The target is the DUF6673 domain-containing protein from Ethanoligenens harbinense.

Target sequence: MEINGVTLDLDLDDMDKAEQVQKVIEGMQSKIEQVKETDDYVTGGRKVCRIVNDCFNQIFGTGTSEKIFEGMKLTPHIDAFVALGDAIKEQKEQQNAHMQSVCHKYSPNRTERRARKK

Starting nanobody (VHH), numbered sequentially along the chain: QVQLVETGGGLVQTGGSLRLSCKASGRTFGYGIVGWFRQAPGKERDFVAKIIWRRGSTTYADSVKGRFTISRDNASNMVYLLMNNLKPEDTAVYYCAAAHVLRGFSNSPDAYDYWGQGTQVTVSS

The predicted pose of the binder on its target:
Amino acid sequence: MEINGVTLDLDLDDMDKAEQVQKVIEGMQSKIEQVKETDDYVTGGRKVCRIVNDCFNQIFGTGTSEKIFEGMKLTPHIDAFVALGDAIKEQKEQQNAHMQSVCHKYSPNRTERRARKK
Amino acid sequence: QVQLVETGGGLVQTGGSLRLSCKASGRTFGYGIVGWFRQAPGKERDFVAKIIWRRGSTTYADSVKGRFTISRDNASNMVYLLMNNLKPEDTAVYYCAAAHVLRGFSNSPDAYDYWGQGTQVTVSS
């Protein structure tokens, strides 16, 4: 995937990467609750930017957020995070379609088995 | 905070169409995900569709994909769910809900903090 001209390697067929991504997303949930408790716009916005920075740095490596983002601009952080979510969803959908195709091939011919009753 | 009001429910025949509307009001910063959920009698709330306000990115449950369309109108702060080719299985109370943008990886009701009162959709055979 690419964000602001930076190429980011996201390959969820790699189980080490998939596990890393899962752990990073799971670790975000308590931090999100703390953001929801913040009433001040500037303080809350900084927390969102930090959570997004940490997410990208943990998934793609230290220093990634400095390459992608200029400072603490809220809108670019949100847009990048949404793009990451879309990329993860798209890869999971492709993997599910592939696994369904493979399972059809190797759970042979459920219709043919019923018809032939071997 | 965020207040959500659904309208547009009713009785419709199989194969019919309905459009649900959700008016969002109040502070919305950070809460840029609007979703539709439905609850049939005796069942838990199920994800139907969501839209991410800033990008317009949409996600649909498999059971409604190709039949339902979620959309938004920025000027009126409205989110719509156009439901085509309705089936009896679509009968439920439909809820509009709002979630923080950082919850965008989840379609669980638990990720949504603000909920409307719900609107009944009944699809007759």

All structures and outcomes here were computed rather than measured, with each substitution's effect inferred from a prediction of the complex.

## Variant 1: F105R

With F105R, the binder was predicted to bind far less avidly than the starting design, the first incumbent. Phe105 in CDR3 had rested against the target's Ile25, Phe81, Gly85 and Ile88. The arginine variant could not be placed reliably, probably because that nonpolar patch offered nothing to compensate a buried charge.

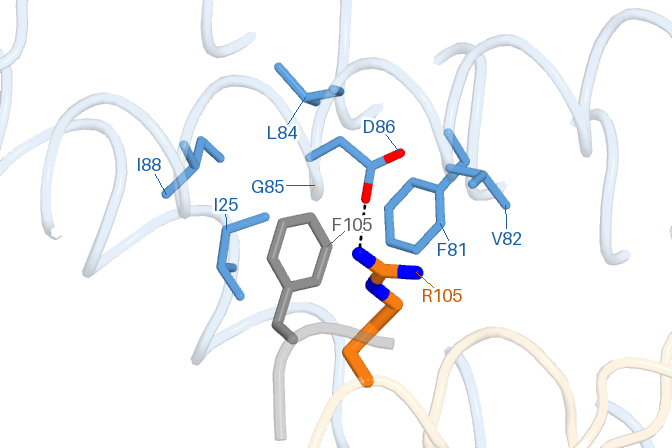
F105R near target Ile25, Phe81, Gly85 and Ile88, with the old side chain gray, the new one orange and target residues blue. Dashes in these pictures mark polar contacts in a single prediction; the text goes by what most predictions agree on, which may be fewer bonds.

## Variant 2: F105Q

Carrying F105Q, the binder was modelled as binding worse than the incumbent. Glutamine still reached target Ile25 and Gly85 but gave up Phe81 and Ile88, and the binder's Arg103 lost its polar links to target Gln29 and Glu33. A few contacts appeared elsewhere, but they apparently could not replace the ring's hydrophobic packing.

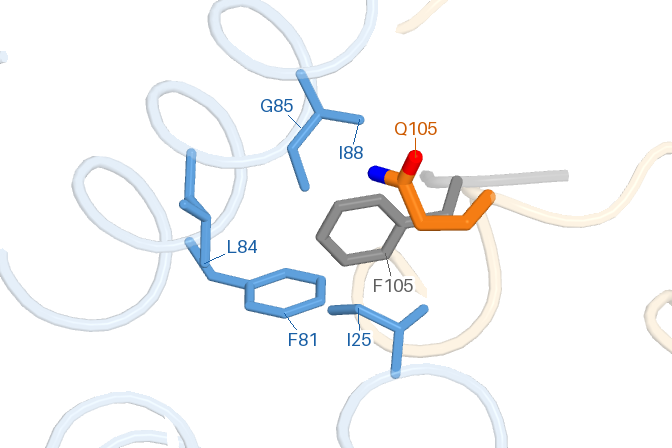
F105Q beside target Ile25, Phe81, Gly85 and Ile88.

## Variant 3: Y31E

The binder bearing Y31E performed about like the incumbent in the prediction and was not kept. Tyr31 in CDR1 had leaned on target Lys36, whereas glutamate found no lasting partner despite its complementary charge. Contacts with target Tyr41 and Lys89 also dropped out elsewhere, suggesting that none of these lost interactions contributed much.

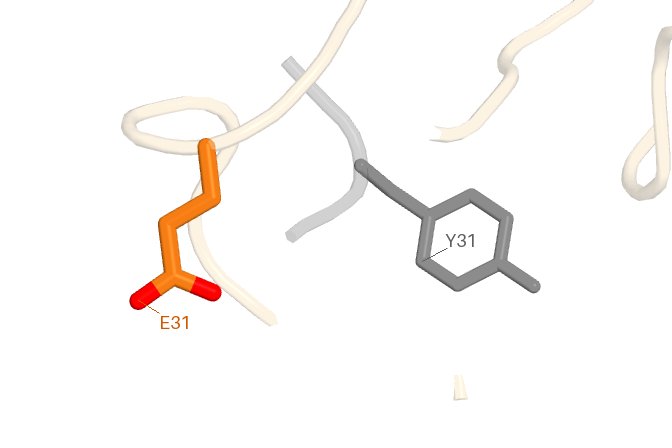
Y31E with the old binder laid onto the new pose and no target residue near enough to draw.

## Variant 4: I52W

Given I52W, the variant was expected to fall short of the incumbent in binding. Both side chains at this CDR2 position met target Val82, but with tryptophan the binder's Tyr31 left target Lys36 and its Thr59 lost a hydrogen bond to target Lys89. The bulky indole may have nudged the binder out of its preferred seat.

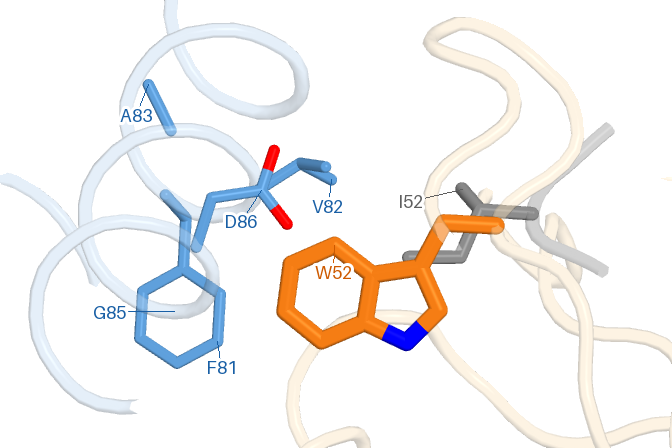
I52W near target Phe81, Val82 and Asp86.

## Variant 5: R55W+T59Y

When it came to R55W+T59Y, predicted binding got much worse. In CDR2, Arg55 had lain against target Val82 and Ala83, and Thr59 had hydrogen-bonded to target Lys89. No dependable complex emerged. Two large aromatics may have crowded the loop, but neither could be blamed individually.

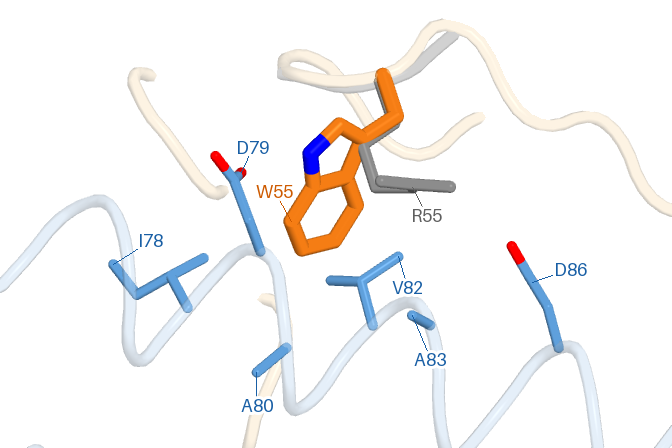
R55W laid onto the earlier design's pose, near target Asp79, Val82, Ala83 and Asp86.

## Variant 6: H100L

With H100L, the binder was predicted to bind more avidly, and it became the incumbent. His100 in CDR3 had only grazed target Val35 and Val48, while leucine settled against Val35. An aliphatic side chain probably suited this greasy surface better than a polar imidazole, even though the binder's Tyr31 lost its contact with target Lys36.

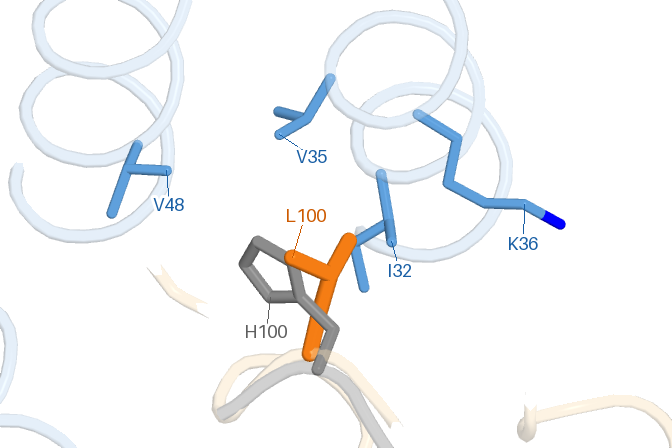
H100L among target Ile32, Val35, Lys36 and Val48.

## Variant 7: R54H+R103L

Carrying R54H+R103L, the binder was computed to bind far worse than the incumbent. Arg54 in CDR2 had formed a salt bridge with target Asp79. Arg103 in CDR3 had formed another with target Glu33, while hydrogen-bonding to Gln29 and resting on Ile32. Removing both charged anchors at once may explain why no trustworthy arrangement was found.

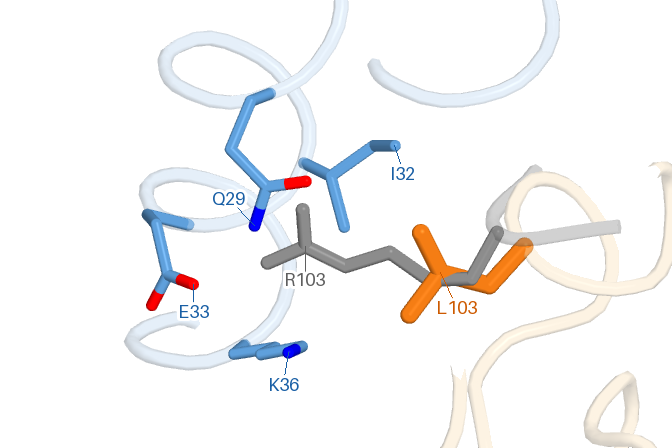
R103L near target Gln29, Ile32, Glu33 and Lys36.

## Variant 8: F29Y+R103L

The binder bearing F29Y+R103L underperformed the incumbent in the prediction. In CDR1, Tyr29 kept phenylalanine's contacts with target Val35, Tyr41 and Gly44, adding Val48 and hydrogen bonds to the backbone of Val35 and Thr38. The binder's Leu103 retained only target Ile32, so the polar losses there may have outweighed any gain in CDR1.

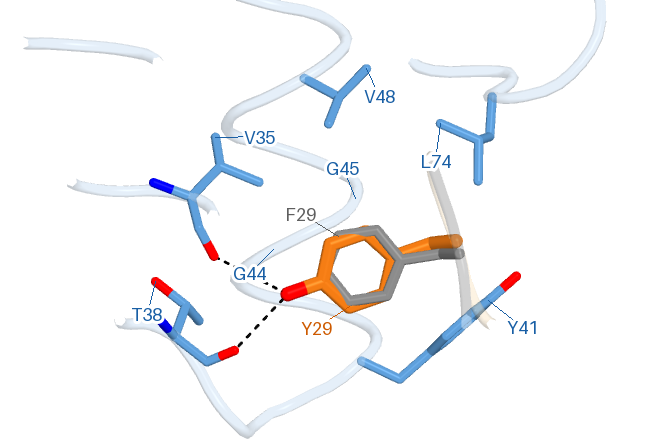
F29Y beside target Val35, Thr38, Tyr41, Gly44 and Val48.

## Variant 9: R103L

Given R103L alone, the variant was expected to trail the incumbent in binding. Leucine preserved the packing against target Ile32 but could not bond with Gln29 or Glu33. This substitution was therefore enough to cause a setback, and the steeper fall in variant 7 suggested that R54H had carried an additional cost.

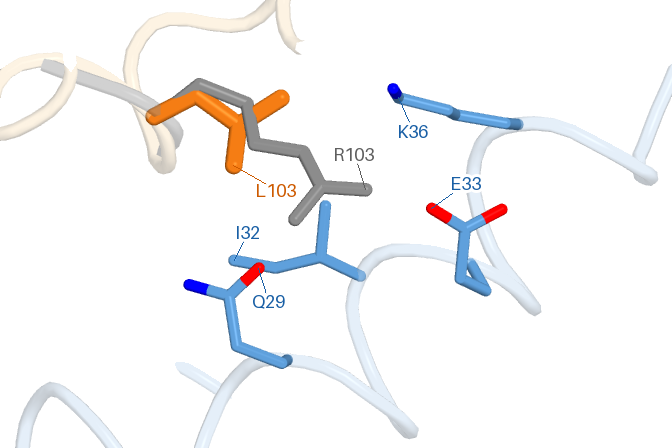
R103L alongside target Gln29, Ile32, Glu33 and Lys36.

## Variant 10: T59Y+R103Y

As for T59Y+R103Y, modelled binding got worse. The binder's Tyr59 lay against target Lys89, which threonine had only brushed in the incumbent. Its Tyr103 met target Ile32 and Lys36 and hydrogen-bonded to Glu33, but the salt bridge and the Gln29 bond were gone. A neutral hydroxyl may have been a poor substitute for a charge, although the two substitutions were not separated.

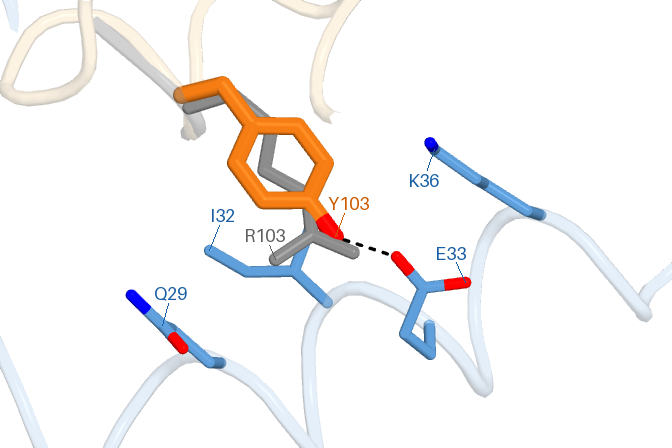
R103Y near target Gln29, Ile32, Glu33 and Lys36.

## Variant 11: L102T

With L102T, the binder was predicted to bind far less avidly. Leu102 in CDR3 had nestled among target Met28, Ile32, Val48, Ile51 and Phe81. The variant had no convincing bound position, probably because the shorter, more polar threonine could not fill that hydrophobic pocket.

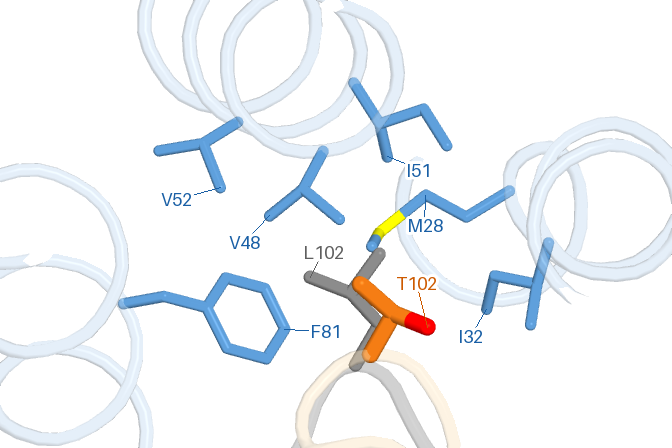
L102T laid onto the earlier design's pose, among target Met28, Ile32, Val48, Ile51 and Phe81.

## Variant 12: L102R

Carrying L102R, the binder was expected to bind much worse than the incumbent. Again, no reliable complex was obtained. Arginine had ample length but would have brought a charge into the same oily pocket. Together, the two replacements suggested that this site needed both leucine's shape and its nonpolar character.

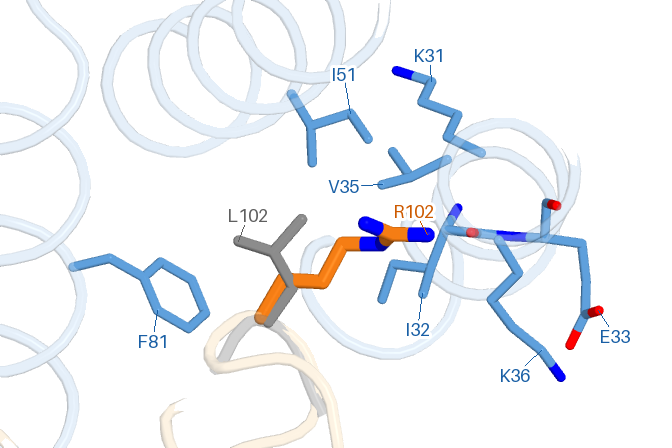
L102R laid onto the earlier design's pose, near target Ile32, Val35, Ile51 and Phe81.

## Variant 13: G104L

The binder bearing G104L outperformed the incumbent in the prediction and replaced it, retaining H100L. Gly104 in CDR3 had made no consistent contact, whereas leucine reached target Phe81 and Val82. The binder's Leu100 also picked up target Lys36. The gain plausibly came from covering more hydrophobic surface next to the binder's Leu102 and Phe105.

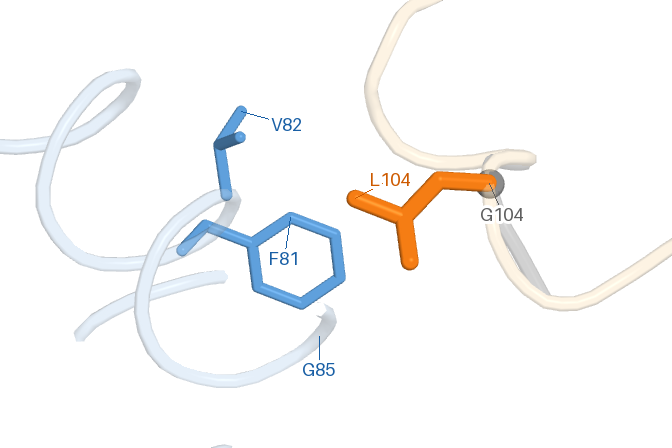
G104L beside target Phe81, Val82 and Gly85.

## Variant 14: F105Y

Given F105Y, the variant was expected to fall short of the incumbent in binding. Tyrosine touched the same target residues as phenylalanine, namely Ile25, Phe81, Gly85 and Ile88, so the contacts did not explain the drop. A cost for burying the hydroxyl would fit the earlier results with glutamine and arginine.

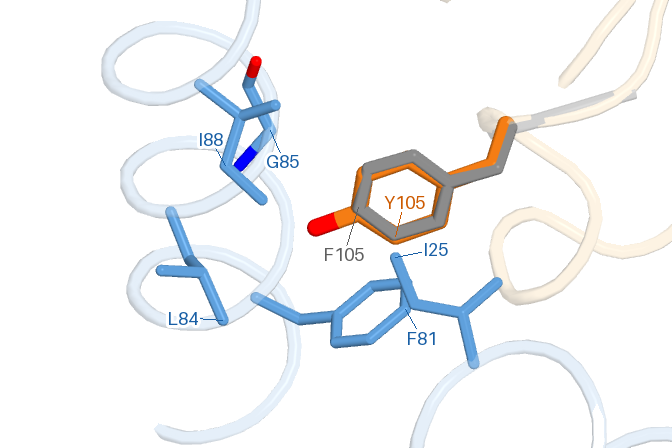
F105Y among target Ile25, Phe81, Gly85 and Ile88.

## Variant 15: R103F

When it came to R103F, predicted binding got worse. The ring lay against target Ile32 and Lys36 but gave up arginine's bonds to Gln29 and Glu33. A new backbone hydrogen bond between binder Asp110 and target Lys36 did not rescue it. As with leucine, packing alone seemed insufficient beside these polar residues.

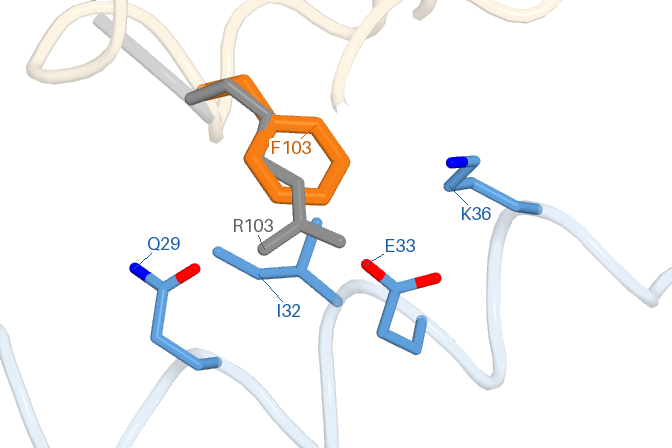
R103F near target Gln29, Ile32, Glu33 and Lys36.

## Variant 16: F29M

With F29M, the binder was predicted to bind much as before, and the incumbent stayed. Its Phe29 had been touching target Tyr41, Gly44, Gly45 and Leu74, of which methionine kept only Tyr41. That so little changed suggested the ring had drawn limited benefit from this patch.

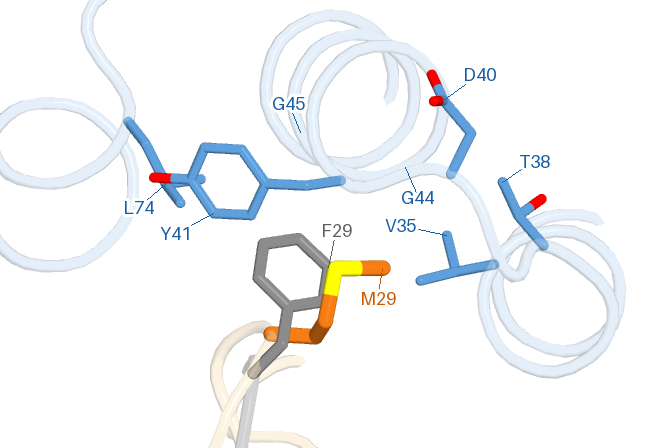
F29M beside target Tyr41, Gly44, Gly45 and Leu74.

## Variant 17: T59D

Carrying T59D, the binder was modelled as binding about like the incumbent, so the substitution was not retained. Aspartate turned the CDR2 hydrogen bond to target Lys89 into a salt bridge. Surface ion pairs often barely repay the cost of shedding water, which may have been the case here.

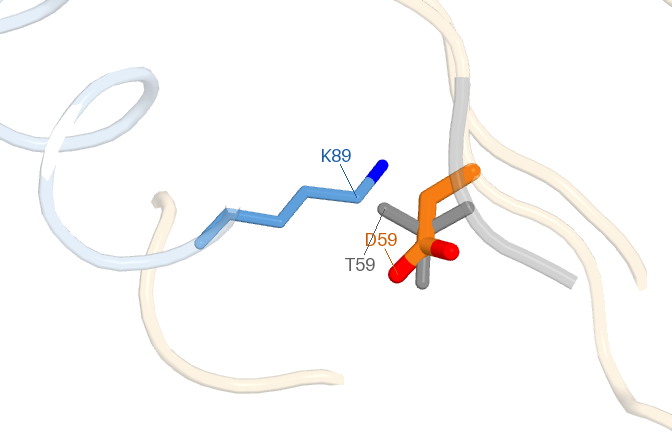
T59D next to target Lys89.

## Variant 18: G30F+R103E

The binder bearing G30F+R103E outperformed the incumbent in the prediction and took its place. Gly30 in CDR1 had lacked a stable contact, but Phe30 covered target Tyr41, Gly44, Gly45, Val48 and Leu74, where the glycines probably left room for a flat ring. The binder's Phe29 shifted off target Tyr41 and Gly44 and onto Ile78.

In CDR3, Glu103 kept the contact with target Ile32 and formed a salt bridge with Lys36, previously an awkward neighbour for arginine. In exchange, it lost the bonds to target Gln29 and Glu33 and now sat near the latter's like charge. Neither substitution was tested alone, so the credit belonged to the pair.

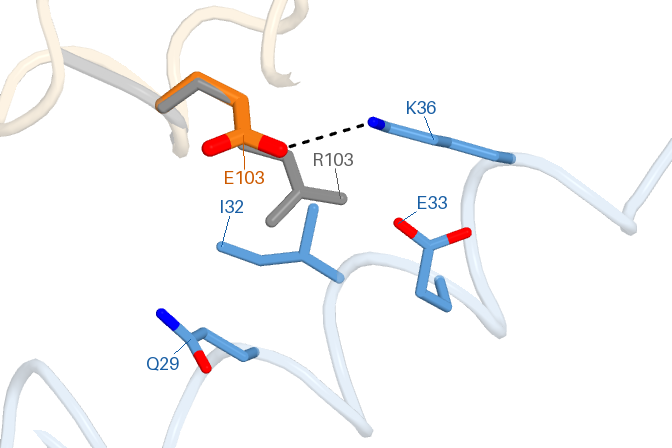
R103E near target Gln29, Ile32, Glu33 and Lys36.

## The resulting design

The best design overall carried G30F+H100L+R103E+G104L. It was predicted to bind far better than the starting nanobody, with a confidently modelled interface.

Final sequence: QVQLVETGGGLVQTGGSLRLSCKASGRTFFYGIVGWFRQAPGKERDFVAKIIWRRGSTTYADSVKGRFTISRDNASNMVYLLMNNLKPEDTAVYYCAAALVLELFSNSPDAYDYWGQGTQVTVSS

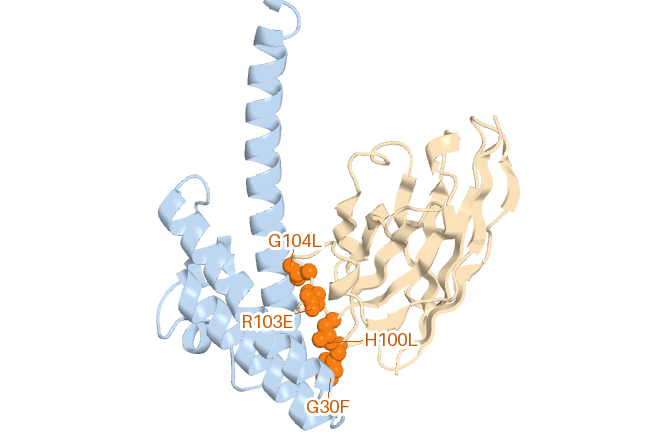
The whole final complex, with the target pale blue, the binder pale orange and the side chains that differ from the start as orange spheres.

Above all, the predictions favored a hydrophobic CDR3 against the target's helices. Binder Leu102 filled the pocket around target Ile32, Val48, Ile51 and Phe81, and binder Phe105 covered the patch from target Ile25 to Ile88. Leucines at binder positions 100 and 104 extended that packing to target Val35 and Val82. Phenylalanine at 30, facing target Tyr41 and the nearby glycines, was favored together with glutamate at 103.

Around this core, the favored designs kept charge pairs: binder Arg54 with target Asp79, binder Asp113 (never varied) with target Lys36, and a charged residue at 103 with target Glu33 or Lys36. Binder positions 29, 31 and 59 each tolerated a substitution without benefit. The predictions argued against polar or charged side chains at 102 and 105, even tyrosine at the latter, against tryptophan at 52 or paired aromatics at 55 and 59, and against trading the charge at 103 for hydrophobic bulk.